The target was the urease accessory protein UreE from Listeria weihenstephanensis.

Target sequence: MIVEQVVGNIEDLTEEELGKYHVERVFIENESLAKRMHLVKTDHGNEIRIRLAQGKHLHVGDILQQEAGNMVVVDVLSEDVLTISPRSIHEMGEIAHALGNRHLPAQFIEDTMVVQFDYLVENLLKEAGIPFEREKRYLKEAFRHIGHSHDE

Starting minibinder sequence: LSIAELARMEIIVERMLEDVQERIDDLEEELASGRASAAERARIRAALAELEAAEDRLLKIDNYLHREIKARRLSGGGEEELEEFFHHHHH

Backbone model:
């Protein structure tokens, strides 16, 4: 099956409307949500090729197919992450620069930096005494790689 | 290969996927125009089949690179990057 456009999102449906459908899920890694093109399998074993237009990407809850009684929906699994709480803006900048060399998927939430788990990063944070927590989080927003100008 | 090198390879593969998709879009537009002869449409459909096979292979490579990068993060690949960070930020 080839999907070239998203037909809706389950967040726009009431619980009653959603309940009329069997939900077939495709689990896409959070960092891959930003990609336009995907080759994935649903939880029913169906292969789906996704080919979105330039500038488009997936969101959690996106409906890829909606038929009478069945829909195919994008989801993510909880991610093993490090939630980093730098003690200053200067420390935040230093961490972001250093982590850019690893192309680590990250999000900035309030005064924290949330990165995908990386055991070397965890060890670094411990040794530097930078406050952090390892946790599993369900994140609806796509991670993006921290860019480094010299990585090109 | 380091994580940085694998990520660079994935960027290259994704650029190739963009190029393949642009060619697919162009050929599909040509078919939709209605101006192509039956022989031209057959040739275009054969080219589309080749492009879609290339897209499939590139997507499989991209999935492999993505999985490899993630596995390296879990197992601690790129130890030299850790040492460089300590040297740079804690002297």
């Amino acid at each position: 099956m080839i999907v070239e456009q998203v037909v809706g999102n389950i967040e726009d449906l009431t619980e009653e409307e959603l309940g009329k459908y069997h939900v077939e899920r495709v689990f896409i890694e959070n960092e891959s949500l930003a990609k336009r093109m995907h080759l994935v399998k649903t939880d029913h074993g169906n292969e789906i090729r996704i080919r979105l237009a330039q500038g488009k990407h997936l969101h959690v809850g996106d409906i890829l197919q909606q038929e009478a009684g069945n829909m195919v929906v994008v989801d993510v699994l909880s991610e093993d992450v490090l939630t980093i709480s730098p003690r200053s803006i200067h420390e935040m900048g230093e961490i972001a620069h250093a982590l850019g060399n690893r192309h680590l998927p990250a999000q900035f939430i309030e005064d924290t930096m949330v990165v995908q788990f990386d055991y070397l990063v965890e060890n670094l944070l411990k040794e530097a005494g930078i406050p952090f927590e390892r946790e599993k989080r369900y994140l609806k927003e796509a991670f993006r790689h921290i860019g480094h100008s010299h990585d090109e | 290969l380091s994580i940085a090198e694998l990520a660079r390879m994935e960027i290259i593969v994704e650029r190739m996927l963009e190029d393949v998709q642009e060619r697919i879009d162009d050929l599909e537009e040509e078919l939709a125009s209605g101006r192509a002869s039956a022989a031209e449409r057959a040739r275009i459909r054969a080219a589309l089949a080749e492009l879609e096979a290339a897209e499939d292979r590139l997507l499989k490579i991209d999935n492999y690179l993505h999985r490899e990068i993630k596995a390296r993060r879990l197992s601690g690949g790129g130890e030299e990057e850790l040492e460089e960070f300590f040297h740079h930020h804690h002297h």

Every structure and binding outcome described here was predicted by computation, and none was measured.

## Mutant 1: R73K

The complex with the binder bearing R73K was predicted to be looser than with the parent, the starting design. R73, on binder helix 2, had formed a salt bridge with target E31, hydrogen-bonded to the backbone of R102 and H103, and rested against L104, P105 and D118. The mutant could not be placed reliably. Lysine keeps the charge but lacks arginine's flat, multi-donor guanidinium group, so charge alone was probably insufficient.

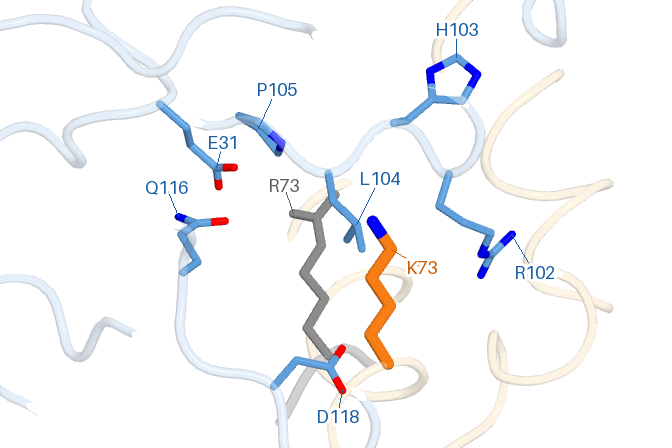
R73K near target E31, R102, H103 and D118, with the old side chain gray, the new one orange and target residues blue. Only one of the repeated predictions is pictured each time, with dashes for its possible hydrogen bonds; the discussion ignores those that don't recur across predictions.

## Mutant 2: E18M/R73G

For E18M/R73G, the predicted binding verdict was unfavorable. E18, on binder helix 1, had paired with target R36 and leaned on M37. Methionine removed that charge, glycine removed the whole side chain at 73, and no dependable complex emerged. Either edit could have been responsible.

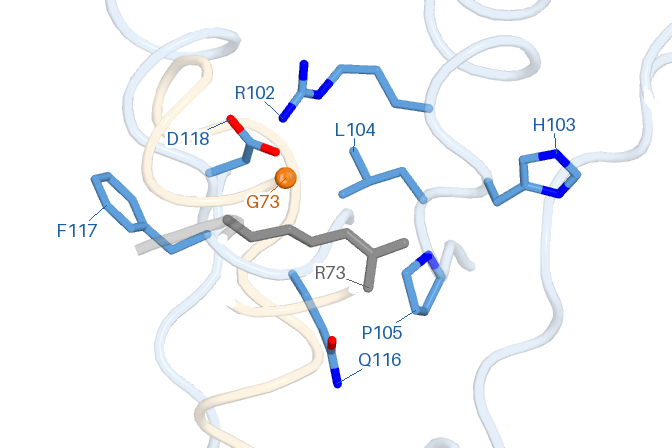
R73G laid onto the parent's pose, near target R102, H103, L104 and D118.

## Mutant 3: I24M/L74Q

In silico, I24M/L74Q raised affinity for the target. Position 24, on binder helix 1, only grazed target R51 before and after. On helix 2, L74 had brushed target F117 and Y119, while Q74 brushed Y119 alone. These marginal contacts did not explain the gain. The mutant became the parent.

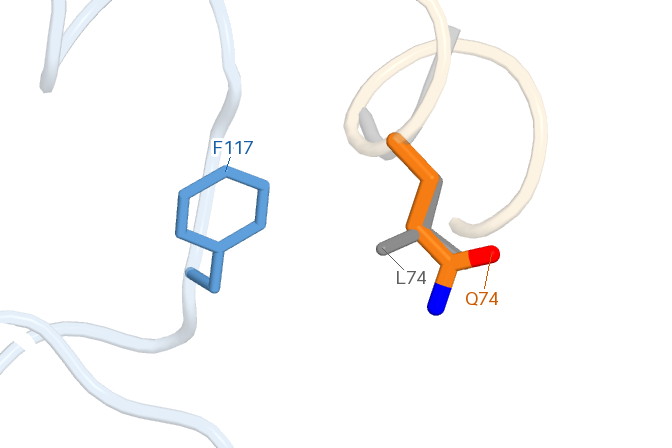
L74Q beside target F117.

## Mutant 4: H90Y

H90Y was predicted to be binding-neutral. In the parent, H90 on binder helix 3 had no lasting hold on the target. Tyrosine hydrogen-bonded to target E91 and E94 and lay against A128 and I130, while binder L82 and E83 also picked up contacts. A larger interface did not make a better design, and the edit was dropped.

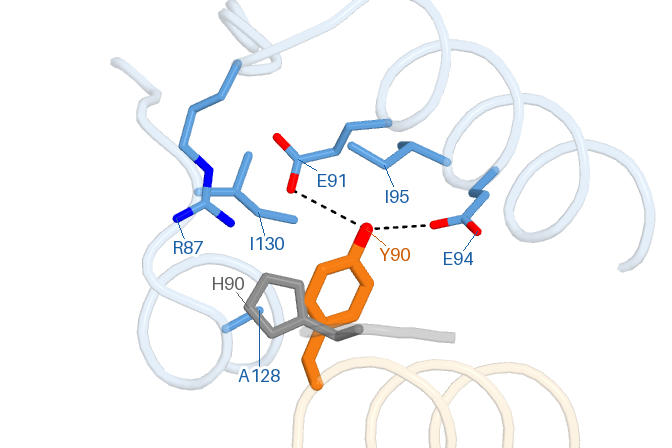
H90Y among target E91, E94, A128 and I130.

## Mutant 5: R73W/F85M

With R73W/F85M, the modelled complex was far looser than with the parent. Binder R73 had hydrogen-bonded to the backbone of target H103, and F85 on helix 3 had covered target A98. The mutant found no convincing placement. Tryptophan is bulky and uncharged, plausibly a poor substitute in arginine's polar site, although losing the F85 ring may also have mattered.

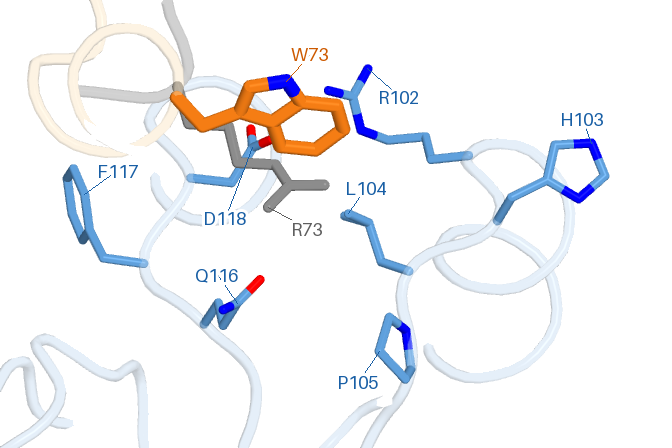
R73W near target R102, H103, L104 and D118.

## Mutant 6: L17K/E83L

The computed binding verdict on L17K/E83L was strongly unfavorable. L17, on binder helix 1, had sat against target M37, whereas E83 on helix 3 had no persistent partner. The mutant's position on the target was uncertain. Lysine probably suited this hydrophobic spot poorly, especially with target K35 and R36 nearby, but neither edit was tested alone.

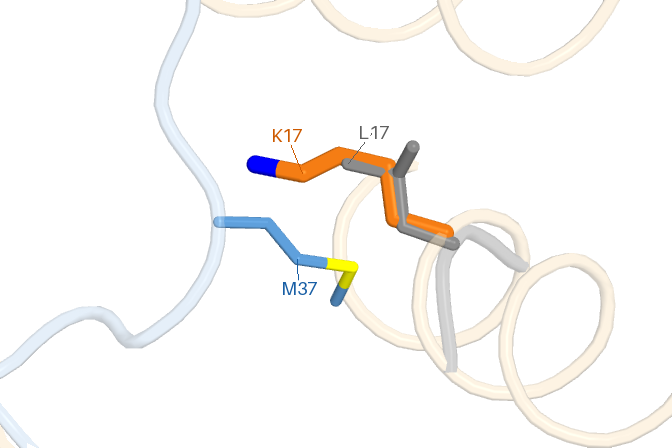
L17K laid onto the parent's pose, beside target M37.

## Mutant 7: K60R/F86Y

In silico, K60R/F86Y increased affinity. On binder helix 2, R60 kept lysine's contact with target L39 and added a salt bridge to E47. On helix 3, Y86 gave up phenylalanine's contact with target L124. Binder R73 also gained a hydrogen bond to target Q116. Arginine's longer reach toward E47 was a plausible source of the gain, though it was not isolated. Both edits entered the parent.

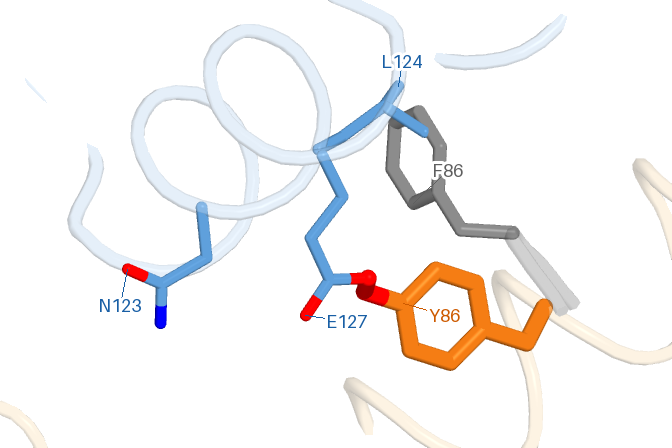
F86Y near target N123, L124 and E127, with the old binder laid onto the new pose.

## Mutant 8: E18H/G78Y

E18H/G78Y was a predicted loss for binding. Y78, in the binder loop after helix 2, made new contacts with target D118 and L120. H18, however, lost glutamate's hold on target R36 and M37. Binder D25 took over the pairing with R36, but E10, L17 and Q21 lost contacts with target K35, M37 and R51, respectively. The weakened grip of helix 1 may have outweighed the additions.

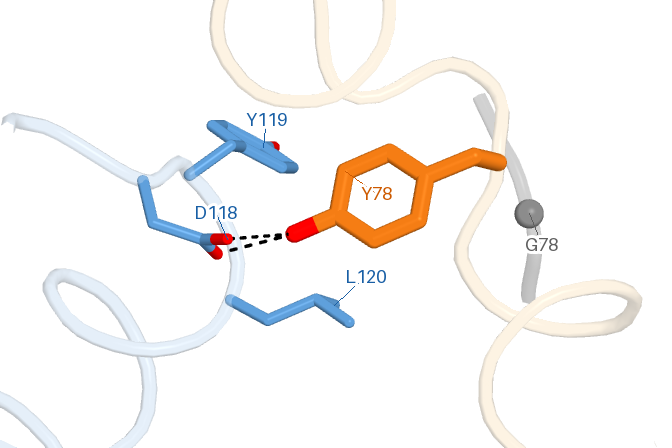
G78Y near target D118, Y119 and L120.

## Mutant 9: E18K/G77E

The complex bearing E18K/G77E was expected to be looser than with the parent. K18 no longer engaged target R36 or M37, and E77, in the binder loop, lost glycine's backbone hydrogen bond to target Y119. The binder shifted, and helix 1 traded contacts much as in mutant 8. Removing the acid opposite R36 was the common feature, and so a likely contributor.

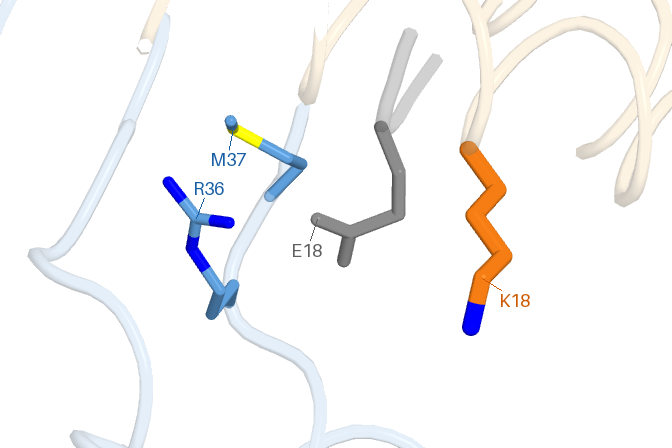
E18K beside target R36 and M37.

## Mutant 10: E10K/E55D

For E10K/E55D, the predicted verdict was strongly unfavorable. E10, on binder helix 1, had paired with target K35, and E55, on helix 2, with R49 and R51 on a target strand. No trustworthy complex was obtained. K10 presumably set like charges face to face, while aspartate kept the charge at 55 with less reach. Their effects could not be separated.

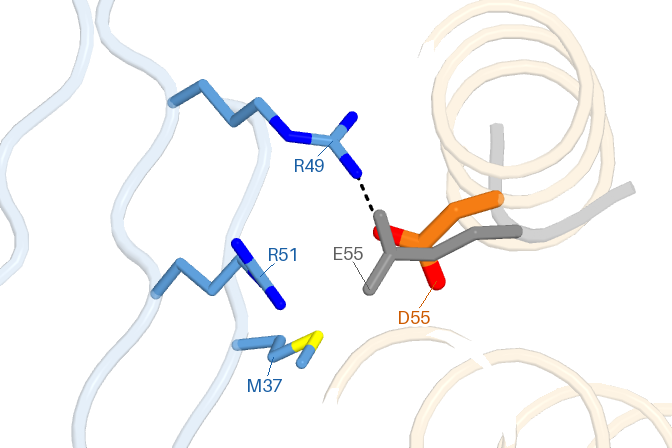
E55D near target M37, R49 and R51.

## Mutant 11: S75T

In silico, S75T left affinity essentially unchanged. Neither serine nor threonine at this site on binder helix 2 made lasting contact with the target, so the added methyl group probably had little to act on. The parent was kept.

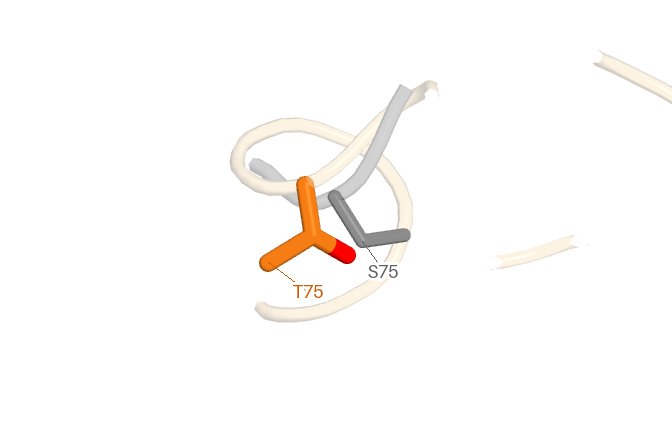
S75T, with no target residue close enough to draw.

## Mutant 12: L1M/D25E

L1M/D25E was a predicted gain for binding. Position 1 lay at the binder's N-terminus and position 25 on helix 1, and neither consistently touched the target before or after. The contacts therefore offered no explanation. Both edits were carried forward.

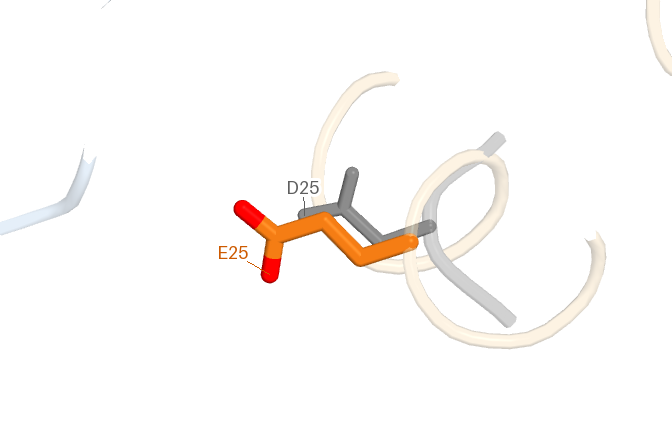
D25E, with no target residue near enough to show.

## Mutant 13: E55K/E81L

The modelled complex with E55K/E81L was much looser than with the parent, and its arrangement was unresolved. Binder E55 had paired with target R49 and R51, while E81 on helix 3 had no regular partner. Repulsion between lysine and these arginines was the likeliest cause, although E81L could have contributed.

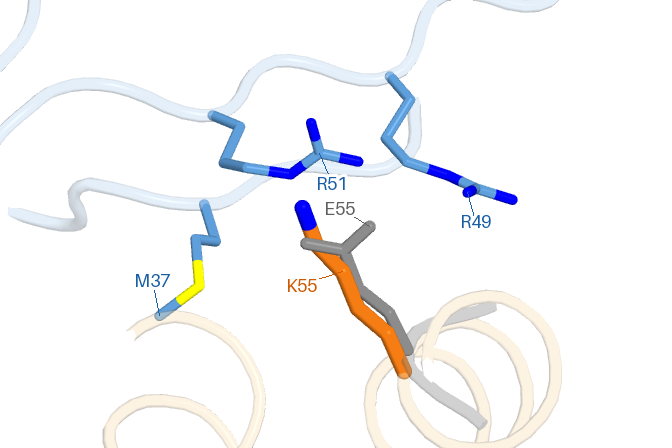
E55K laid onto the parent's pose, near target M37, R49 and R51.

## Mutant 14: E18R

Looking at E18R, the computed binding verdict was unfavorable. Binder R18 still lay against target R36, but the salt bridge and the M37 contact were gone. This single edit isolated what mutants 2, 8 and 9 had suggested: glutamate suited position 18, probably because it complemented the charge of R36.

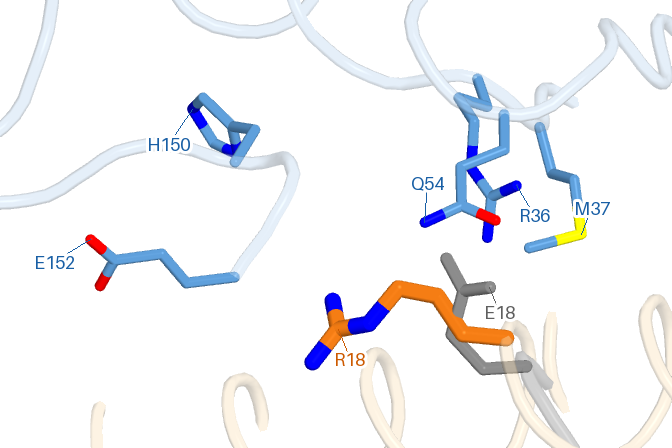
E18R near target R36, M37 and Q54.

## Mutant 15: K70Y/L82A

In silico, K70Y/L82A lowered affinity sharply, and the binder adopted a different pose. On helix 2, K70 had formed a salt bridge with target E29, whereas tyrosine merely rested against E31. On helix 3, alanine lost leucine's hydrophobic contact with target L120. Either loss might have unseated the binder.

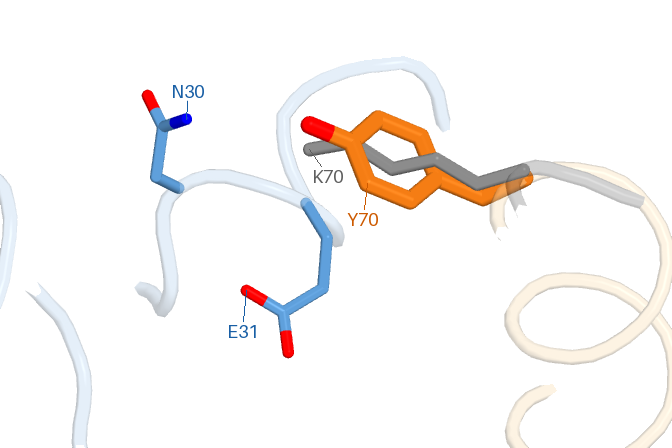
K70Y near target N30 and E31, with the old binder laid onto the new pose.

## Mutant 16: Q21A

Q21A was a computed gain for binding. Q21, on binder helix 1, had lain against target M37 and R51. Alanine kept only the M37 contact, and binder E25 gained a salt bridge to target R36. A small, nonpolar, helix-favoring residue may have let the helix settle more comfortably over M37. This mutant became the parent.

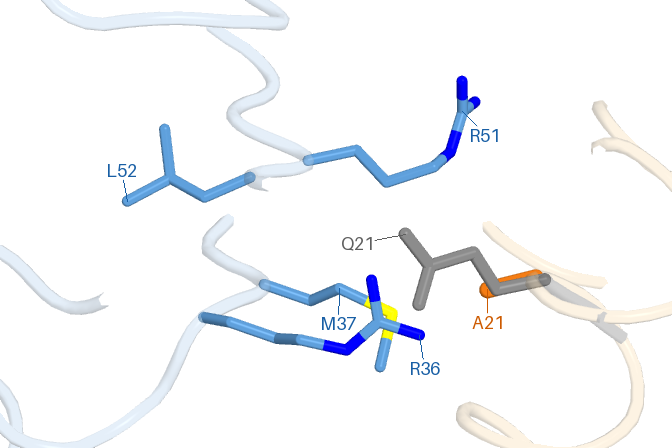
Q21A among target R36, M37, R51 and L52.

## Mutant 17: E55L

The complex bearing E55L was predicted to be about as tight as with the parent. Leucine gave up the salt bridges to target R49 and R51 and only skimmed those residues and M37. Binder E25 and E28 paired with R51 instead, while binder R73 and E81 lost their bridges to target E31 and R102. The charge at 55 thus seemed dispensable, perhaps because neighboring acids compensated, so lost salt bridges alone were unlikely to explain mutants 10 and 13. The edit was not kept.

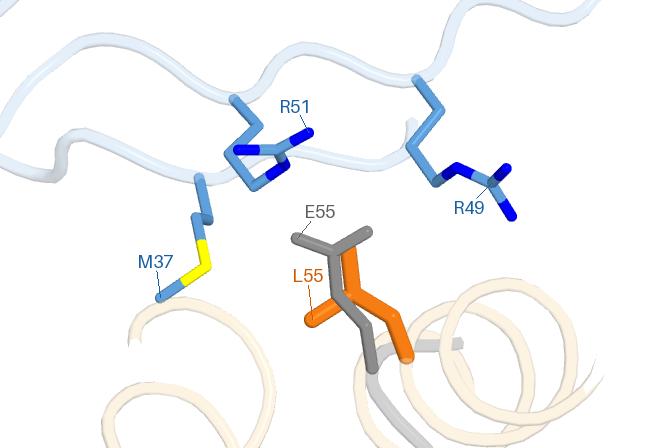
E55L near target M37, R49 and R51.

## Mutant 18: E25S

For E25S, the predicted binding verdict was neutral. Serine on binder helix 1 lost the salt bridge to target R36 and formed nothing in its place. That bridge apparently added little, so it was probably not the main reason for the gain from Q21A. The parent stayed as it was.

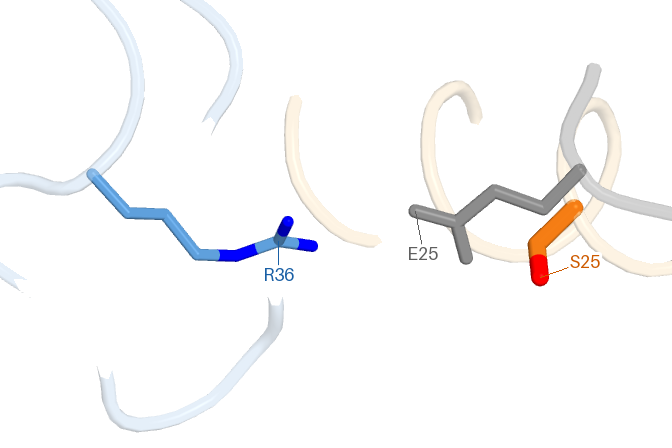
E25S beside target R36.

## The best design and what the target wants

The best design was mutant 16, which carried L1M/Q21A/I24M/D25E/K60R/L74Q/F86Y. It was predicted to bind far better than the starting design, with a confidently modelled interface.

Final sequence: MSIAELARMEIIVERMLEDVAERMEDLEEELASGRASAAERARIRAALAELEAAEDRLLRIDNYLHREIKARRQSGGGEEELEEFYHHHHH

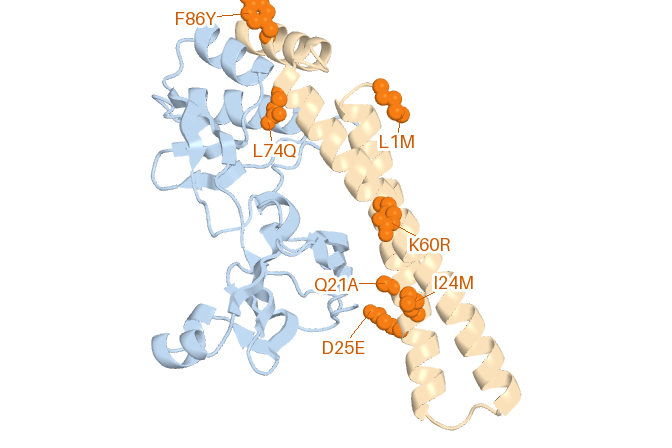
The final complex, with the target pale blue, the binder pale orange and side chains that differ from the start as orange spheres.

The predictions favored a binder that covered target M37 and L39 with nonpolar side chains and matched the surrounding charges. Binder L17, A21 and L59 met M37, with alanine preferred to glutamine at 21. Binder E10, E14 and D62 faced target K35, E18 faced R36, and E55 and D56 faced R49. Glutamate at 18 was the best supported of these acids, whereas those at 25 and 55 could each be replaced by an uncharged residue.

Toward the target's acidic residues, the favored design presented R60 to E47, K70 to E29 and R73 to E31. Position 73 appeared to need arginine, which also reached the backbone of the target loop at H103. On binder helix 3, L82 and F85 supplied hydrophobic bulk against target L120, A98 and L124, although they were only tested in paired edits.

The predictions argued against replacing E18 or R73 and, less directly, against positive charges at binder positions 10, 17 and 55 or trimming L82. Extra contacts at position 90 brought no predicted benefit.